# Side-chain replacements in a minibinder against arsenate reductase

The target was arsenate reductase from Alphaproteobacteria.

Target sequence: MILYGIKTCDTCRKALKALGNVTFHDVRADGLPSEVAQAAWAQFGEALVNRQSTTWRGLSEEERAQEALTLLAAHPTLMKRPLIDAGGTLYLGWGKDTQHALLG

Starting binder sequence: RSMKEEFNRYMTRVVRRIQEWKRRYPPAITIRLVRGDIREVERMMRALPPNVSESMKELMNQFRDDLAEIVAVLKEQ

Backbone model:
Amino acid sequence: MILYGIKTCDTCRKALKALGNVTFHDVRADGLPSEVAQAAWAQFGEALVNRQSTTWRGLSEEERAQEALTLLAAHPTLMKRPLIDAGGTLYLGWGKDTQHALLG
Amino acid sequence: RSMKEEFNRYMTRVVRRIQEWKRRYPPAITIRLVRGDIREVERMMRALPPNVSESMKELMNQFRDDLAEIVAVLKEQ
Repeated sequence: MILYGIKTCDTCRKALKALGNVTFHDVRADGLPSEVAQAAWAQFGEALVNRQSTTWRGLSEEERAQEALTLLAAHPTLMKRPLIDAGGTLYLGWGKDTQHALLG
Repeated sequence: RSMKEEFNRYMTRVVRRIQEWKRRYPPAITIRLVRGDIREVERMMRALPPNVSESMKELMNQFRDDLAEIVAVLKEQ
């Protein structure tokens, strides 16, 4: 099980603590791997890109017009967090449905 | 204007101001100023009415986390 997130993300820390035995992947430091980004985009679409983030607010209009996978490659902190890979099944965020599926 | 719209405008103003600080000041000064913004967001979160939506609480918490990330990045400089 791998959790993709950011070290300063409170929700990511809560998810790591609740899950226990999970590998943390810091997307700010190491980026979001292309294959993972493609799989997550195929499953979650626009929900994968966090347009409420300060990263998004800091982009120019030209940058914001780029395709989502291009944006995520250039700015990994745009990824809605956490993204959790549990044995090949992807979960996005730490809402009640994700918690129920992974803790339940 | 809704609370969420007002907070969105506030977040945009803060991000623009931080970009200016990064251009004008060394990291140590910018960190101190951004920590002031973190404290203000935390104060605003404590002042929320009890019936505010979970999505609004999540938005404010995420913004606080984003500001903490900016501080972490500046510390590496």

All structures and binding outcomes described here were computed, not measured.

## Leu59Met and Ile70Val

The first mutant combined Leu59Met with Ile70Val and scored below the starting design. On binder helix 3, Leu59 had rested against the target's Gln52, while Ile70 had grazed its Thr54. Both replacements kept hydrophobic character but altered shape, which may have loosened the fit. The model could not place this mutant reliably, so its contacts were unknown. The starting sequence remained the working design.

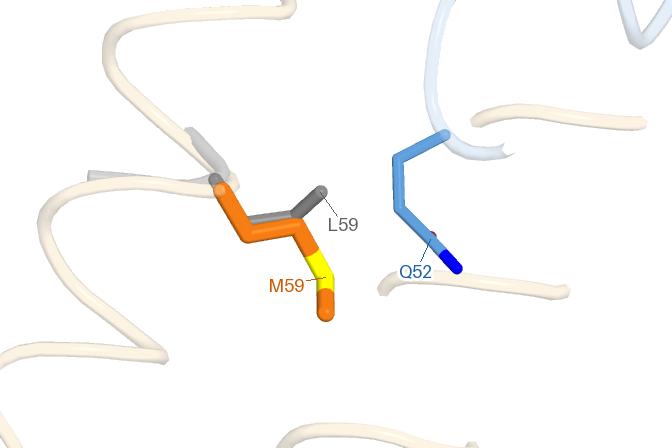
Leu59Met beside target Gln52, with the old side chain gray, the new one orange and target residues blue, as in all close-ups. The close-ups each come from a single predicted structure, whose polar contacts are dashed; the discussion ignores those that don't recur across predictions.

## Met11Asp and Ile70Tyr

With Met11Asp and Ile70Tyr, predicted affinity was far lower. The binder's Met11, on helix 1, had lain against target Arg57. Aspartate might seem a natural partner for arginine, but it offers little of methionine's nonpolar surface, and a bulky tyrosine may have crowded target Thr54. No dependable pose emerged, and either replacement could have been responsible.

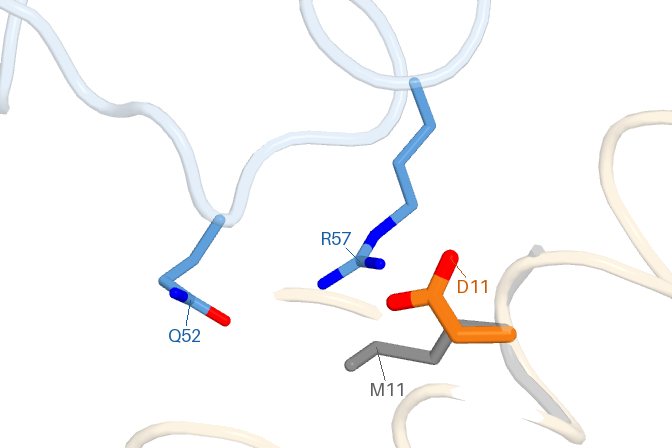
Met11Asp, overlaid on the earlier pose, with target Gln52 and Arg57.

## Glu69His

Glu69His came out behind in the prediction. On binder helix 3, Glu69 had leaned against the target's Ile6 and Arg28, hydrogen-bonded to its Thr8 and formed a salt bridge with that same arginine. Histidine is usually neutral, so losing the charge pair was a plausible cause, although the mutant's placement was too uncertain to show it.

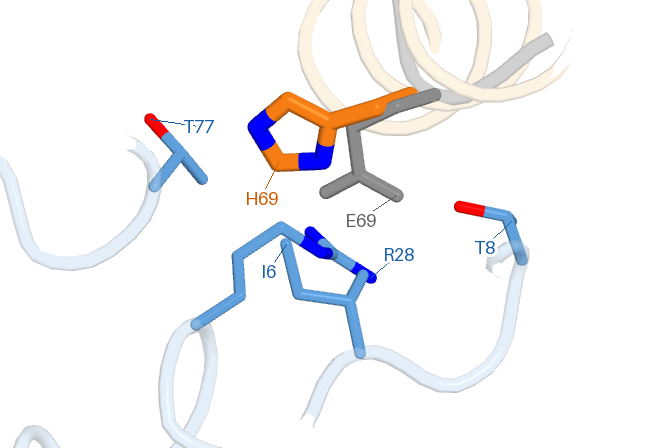
Glu69His among target Ile6, Thr8, Arg28 and Thr77.

## Met11Val and Glu69Arg

Pairing Met11Val with Glu69Arg made the design far less likely to bind, by the model. No clear binding arrangement was found. The new arginine put positive charge where an acid had paired with target Arg28, and the short, branched valine may have failed to reach target Arg57. Their separate costs could not be told apart.

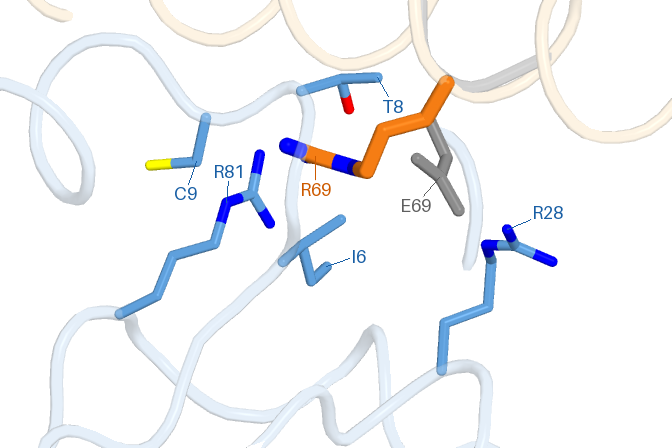
Glu69Arg, overlaid on the earlier pose, with target Ile6, Thr8, Cys9, Arg28 and Arg81.

## Leu59Lys and Val73Ala

The mutant carrying Leu59Lys and Val73Ala scored far below the working design. These positions lay toward opposite ends of binder helix 3, where Leu59 had met target Gln52 and Val73 had met target Arg28. Charging one hydrophobic position and trimming the other may have removed support at both ends, though the model offered no trustworthy complex to inspect.

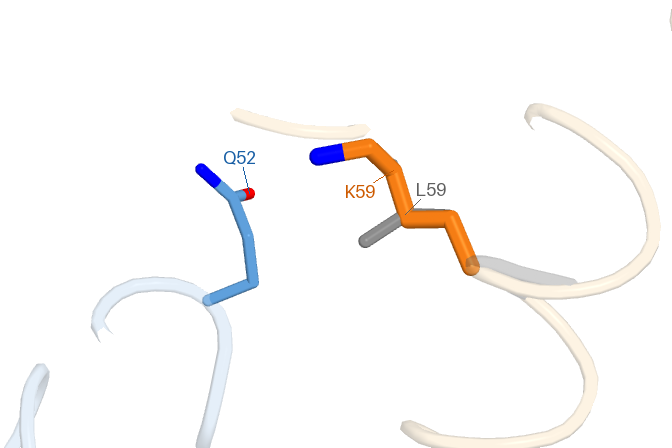
Leu59Lys, overlaid on the earlier pose, beside target Gln52.

## Gln19Glu and Ala68Gly

The modelled interface deteriorated with Gln19Glu and Ala68Gly. Gln19, on binder helix 1, had hydrogen-bonded to the backbone of target Gly58, and Ala68, on helix 3, had brushed target Thr8. Glutamate lacks glutamine's hydrogen-bond donor, while glycine tends to destabilize helices. Either effect could have contributed, but the new contacts were unresolved.

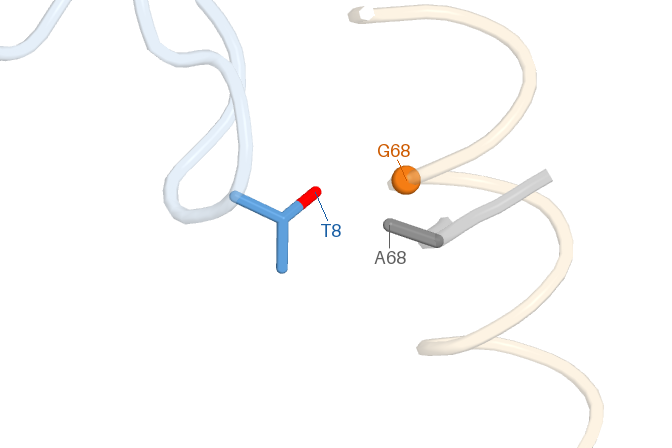
Ala68Gly next to target Thr8.

## Glu69Lys

Predicted affinity was lower with Glu69Lys. Like histidine and arginine before it, lysine removed the binder's negative charge opposite target Arg28 and left the docking uncertain. Taken together, these mutants suggested that this site needed an acid, and that a long or polar side chain was not enough.

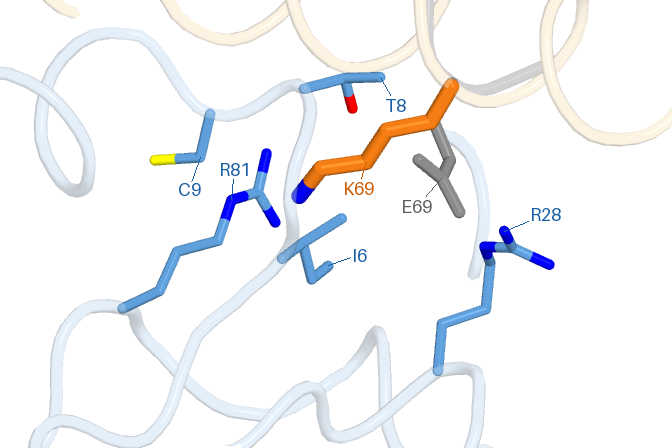
Glu69Lys, overlaid on the earlier pose, with target Ile6, Thr8, Cys9, Arg28 and Arg81.

## Leu59Asn and Gln62His

Leu59Asn together with Gln62His fell behind the working design in the prediction. On binder helix 3, Gln62 had hydrogen-bonded to target Asn50, one turn from Leu59's contact with target Gln52. Asparagine offers less nonpolar surface than leucine, and histidine's rigid ring may not have reproduced glutamine's bonding geometry. Without a reliable pose, both explanations stayed tentative.

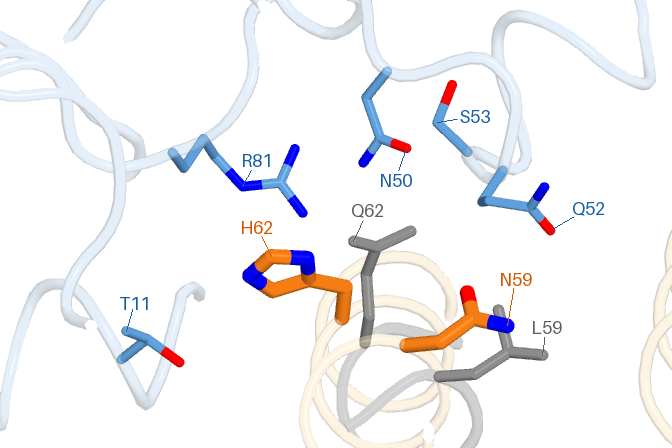
Gln62His and Leu59Asn with target Thr11, Asn50, Gln52, Ser53 and Arg81.

## Ser55Lys and Ala68Asn

Ser55Lys and Ala68Asn left the prediction essentially unchanged and were not kept. On binder helix 3, position 55 made no lasting target contact as either serine or lysine, and Asn68 skimmed target Thr8 much as alanine had. Both replacements appeared to be tolerated without adding a useful interaction.

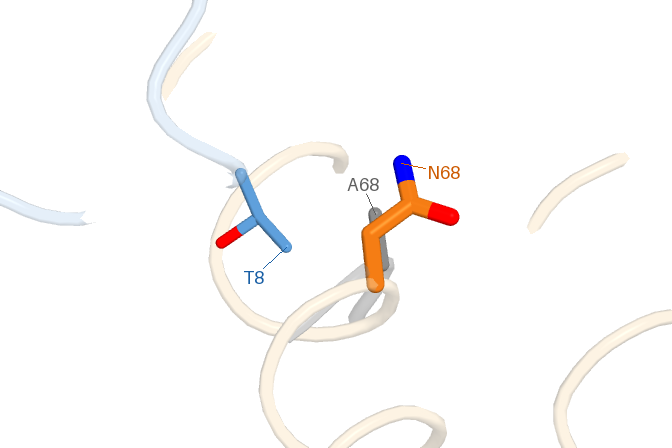
Ala68Asn next to target Thr8.

## Glu69Asp

The modelled interface improved with Glu69Asp, and this mutant became the working design. The binder's Asp69 retained the contact with target Ile6, the hydrogen bond to target Thr8 and the salt bridge with target Arg28, though it no longer lay against that arginine. Aspartate is one methylene shorter than glutamate, so it may have held the same charge in place with less flexibility to lose on binding.

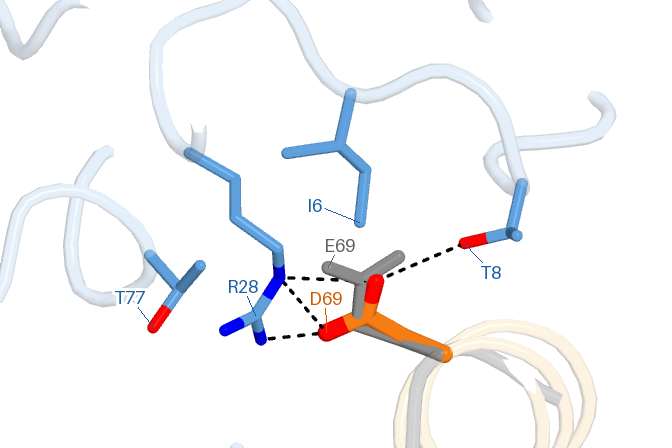
Glu69Asp among target Ile6, Thr8, Arg28 and Thr77.

## Met11Gln and Gln62Leu

Adding Met11Gln and Gln62Leu gave far lower predicted affinity. Glutamine put a polar amide where the binder's methionine had met target Arg57, and leucine could not supply the side-chain hydrogen bond to target Asn50. The model settled on no convincing complex. Every mutant lacking Met11 had fared much worse, which hinted at its value, but each had also carried a second replacement.

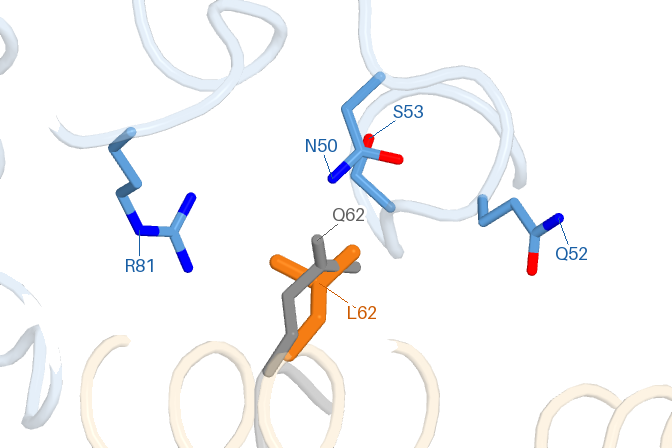
Gln62Leu with target Asn50, Gln52, Ser53 and Arg81.

## Asp66Gln

Asp66Gln scored far below the working design. From the middle of binder helix 3, Asp66 had nestled against target Thr54, hydrogen-bonded to both its backbone and its side chain, and formed a salt bridge with target Arg81. Glutamine can make hydrogen bonds, but it is longer and uncharged, so it probably could not sustain this network. Its own contacts could not be assigned.

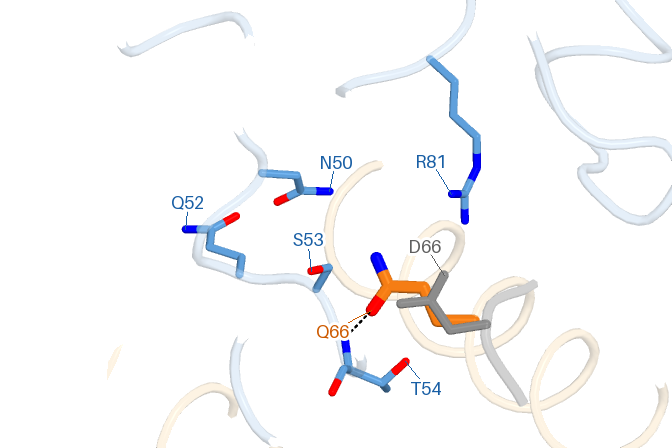
Asp66Gln with target Asn50, Gln52, Ser53, Thr54 and Arg81.

## Asp66Leu

By the model, the Asp66Leu mutant was far less likely to bind. Leucine branches much as aspartate does, but its side chain can neither hydrogen-bond to target Thr54 nor form a salt bridge with target Arg81. The binder lost its well-defined placement, suggesting that similar shape could not stand in for polar chemistry.

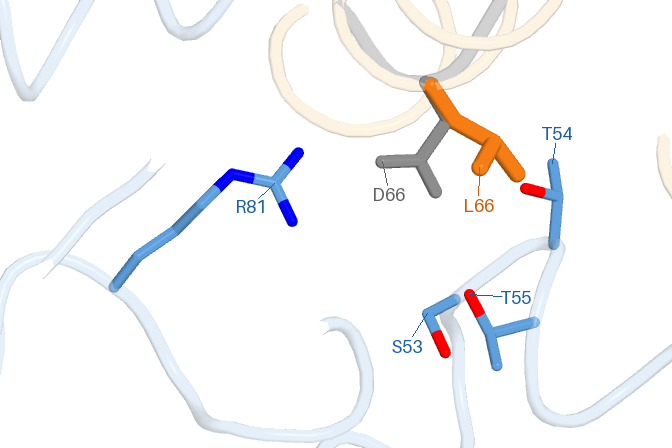
Asp66Leu, overlaid on the earlier pose, with target Ser53, Thr54, Thr55 and Arg81.

## Asp66Ala

Asp66Ala came out far behind in the prediction. Alanine suits helices and is too small to be a likely source of clashes, yet the pose was again unreliable. The simplest reading of all three replacements at binder position 66 was that the interface depended on the carboxylate's bonds to target Thr54 and Arg81.

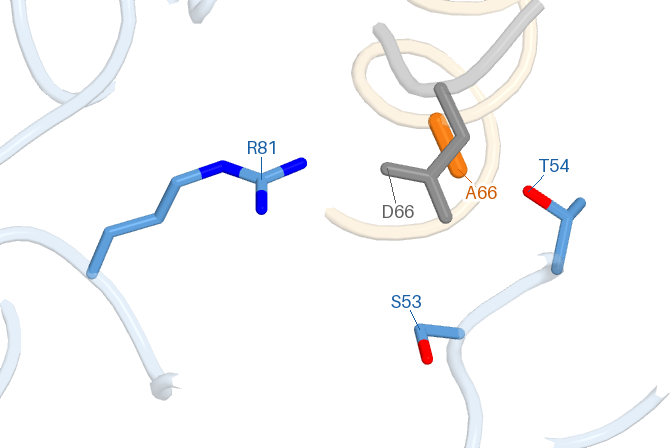
Asp66Ala with target Ser53, Thr54 and Arg81.

## Thr12Asp

Predicted affinity was higher with Thr12Asp, which joined Glu69Asp in the working design. On binder helix 1, Thr12 had hydrogen-bonded to target Arg57, and Asp12 formed a salt bridge with it instead. The gain probably came from adding charge attraction at a position already within reach of the arginine's positive tip.

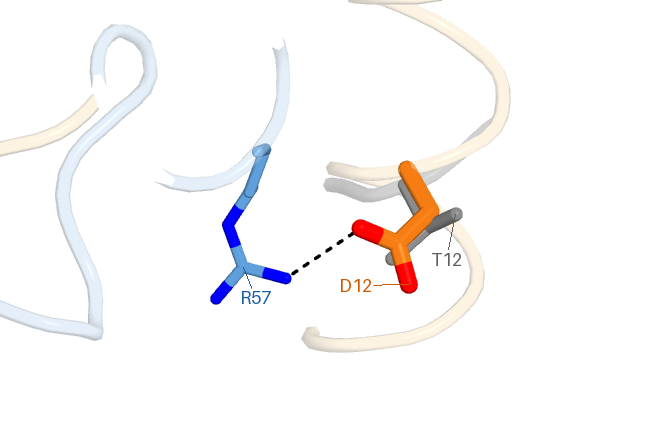
Thr12Asp beside target Arg57.

## Asp65Leu and Ala72Ser

With Asp65Leu and Ala72Ser, the modelled interface deteriorated sharply. On binder helix 3, Asp65 had sat against target Cys9 and Asp10 and hydrogen-bonded to the latter's backbone. Leu65 lay against target Thr8 instead, while Ser72 lost alanine's faint contact with that threonine.

The changes spread further. Binder Gln62 traded its bond to target Asn50 for bonds to the backbone of target Thr8 and Asp10, and binder Glu58 gained a salt bridge with target Lys14. Meanwhile, binder Val15 and Leu59 lost their respective contacts with target Thr54 and Gln52. The binder appeared to have shifted, and the new bonds evidently did not repay the losses.

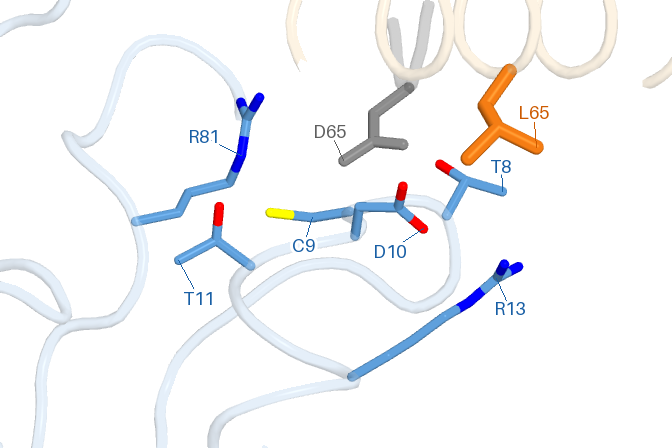
Asp65Leu with target Thr8, Cys9, Asp10, Thr11, Arg13 and Arg81.

## Lys4Asn and Gln19Trp

The combination of Lys4Asn and Gln19Trp scored below the working design. On binder helix 1, position 4 had no persistent target contact before or after. Gln19 only grazed target Gly58 in this working design, and tryptophan did no more despite its large ring. The contacts did not explain the decline.

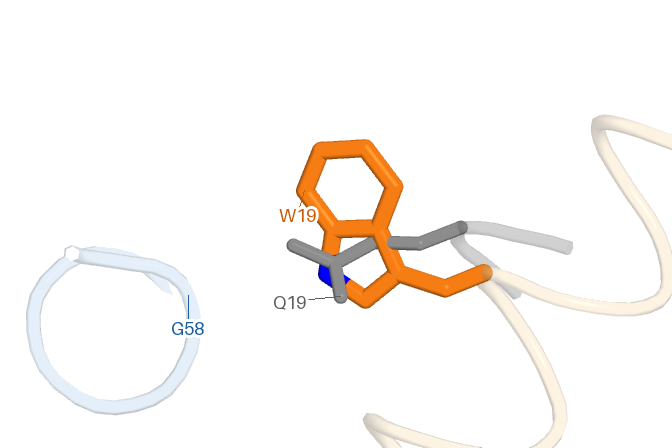
Gln19Trp beside target Gly58.

## Arg17Glu and Ala72Glu

Arg17Glu with Ala72Glu came out far ahead in the prediction, and both were carried forward. Position 17, on binder helix 1, still had no regular target partner, and Glu72, on helix 3, brushed target Thr8 as alanine had. Nearby, binder Asp65 and Ala68 settled against that threonine, with Asp65 adding a backbone hydrogen bond to it, while Asp69 lost its bond there.

Closer seating at the target's Thr8 loop may have helped, as may a more negative binder facing an arginine-rich site. Neither replacement could be credited alone.

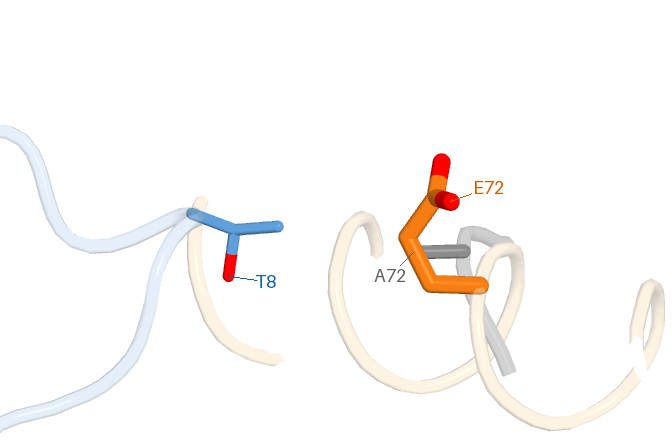
Ala72Glu next to target Thr8.

## Lys4Met and Phe63Ile

Lys4Met and Phe63Ile made the design more likely to bind, by the model, and both were kept. Binder position 4 remained without a consistent target contact. On helix 3, Phe63 had pressed against target Thr54, whereas Ile63 lightly touched the target's Gln52, Thr54 and Arg57. New backbone hydrogen bonds linked binder Asn8 to target Arg57 and binder Gln62 to target Arg81. The smaller side chain may have let the helices settle closer, although its effect was not separated from that of Met4.

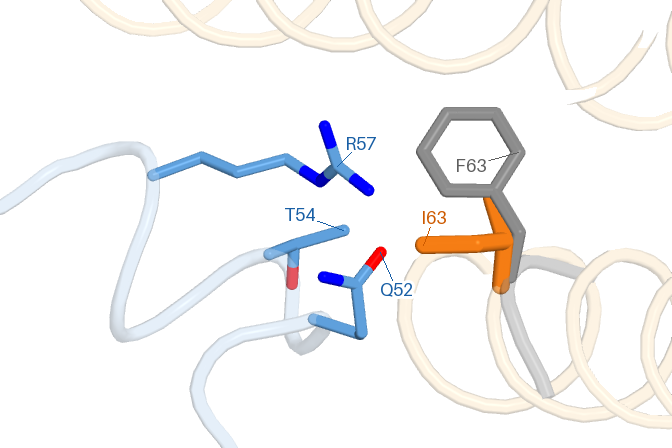
Phe63Ile with target Gln52, Thr54 and Arg57.

## The final design and what the target wanted

The best design carried Lys4Met, Thr12Asp, Arg17Glu, Phe63Ile, Glu69Asp and Ala72Glu. Its predicted affinity was far higher than that of the starting design, and its interface was modelled with confidence.

Final binder sequence: RSMMEEFNRYMDRVVREIQEWKRRYPPAITIRLVRGDIREVERMMRALPPNVSESMKELMNQIRDDLADIVEVLKEQ

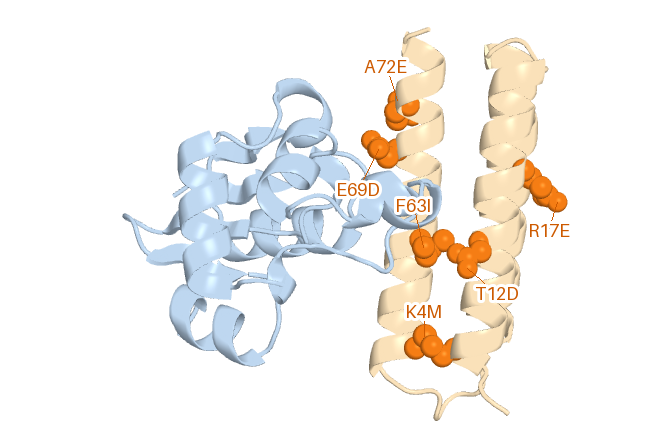
The whole final complex, with the target pale blue, the binder pale orange and side chains that differ from the start as orange spheres.

Above all, the predictions favored short acidic side chains facing the target's arginines. Binder Asp66 paired with target Arg81 and bonded to target Thr54, and it tolerated none of the replacements tried. At binder position 69, opposite target Arg28, aspartate was preferred to glutamate, and at position 12, opposite target Arg57, it was preferred to threonine.

Around these charge pairs, the favored binder kept nonpolar side chains: Met11 and Val15 against target Arg57, Leu59 against target Gln52, Ala68 against target Thr8 and Val73 against target Arg28. Its polar Asn8, Gln19, Gln62 and Asp65 supplied hydrogen bonds. Evidence for these positions was less direct, since they were changed only in pairs or not at all. Likewise, Glu17 with Glu72, and Met4 with Ile63, were supported only as pairs.

The predictions argued against removing the acid at binder position 66 or 69 and, more tentatively, against shrinking the nonpolar contacts at 11, 59 and 73, making 11 or 59 polar, or placing leucine at 62 or 65.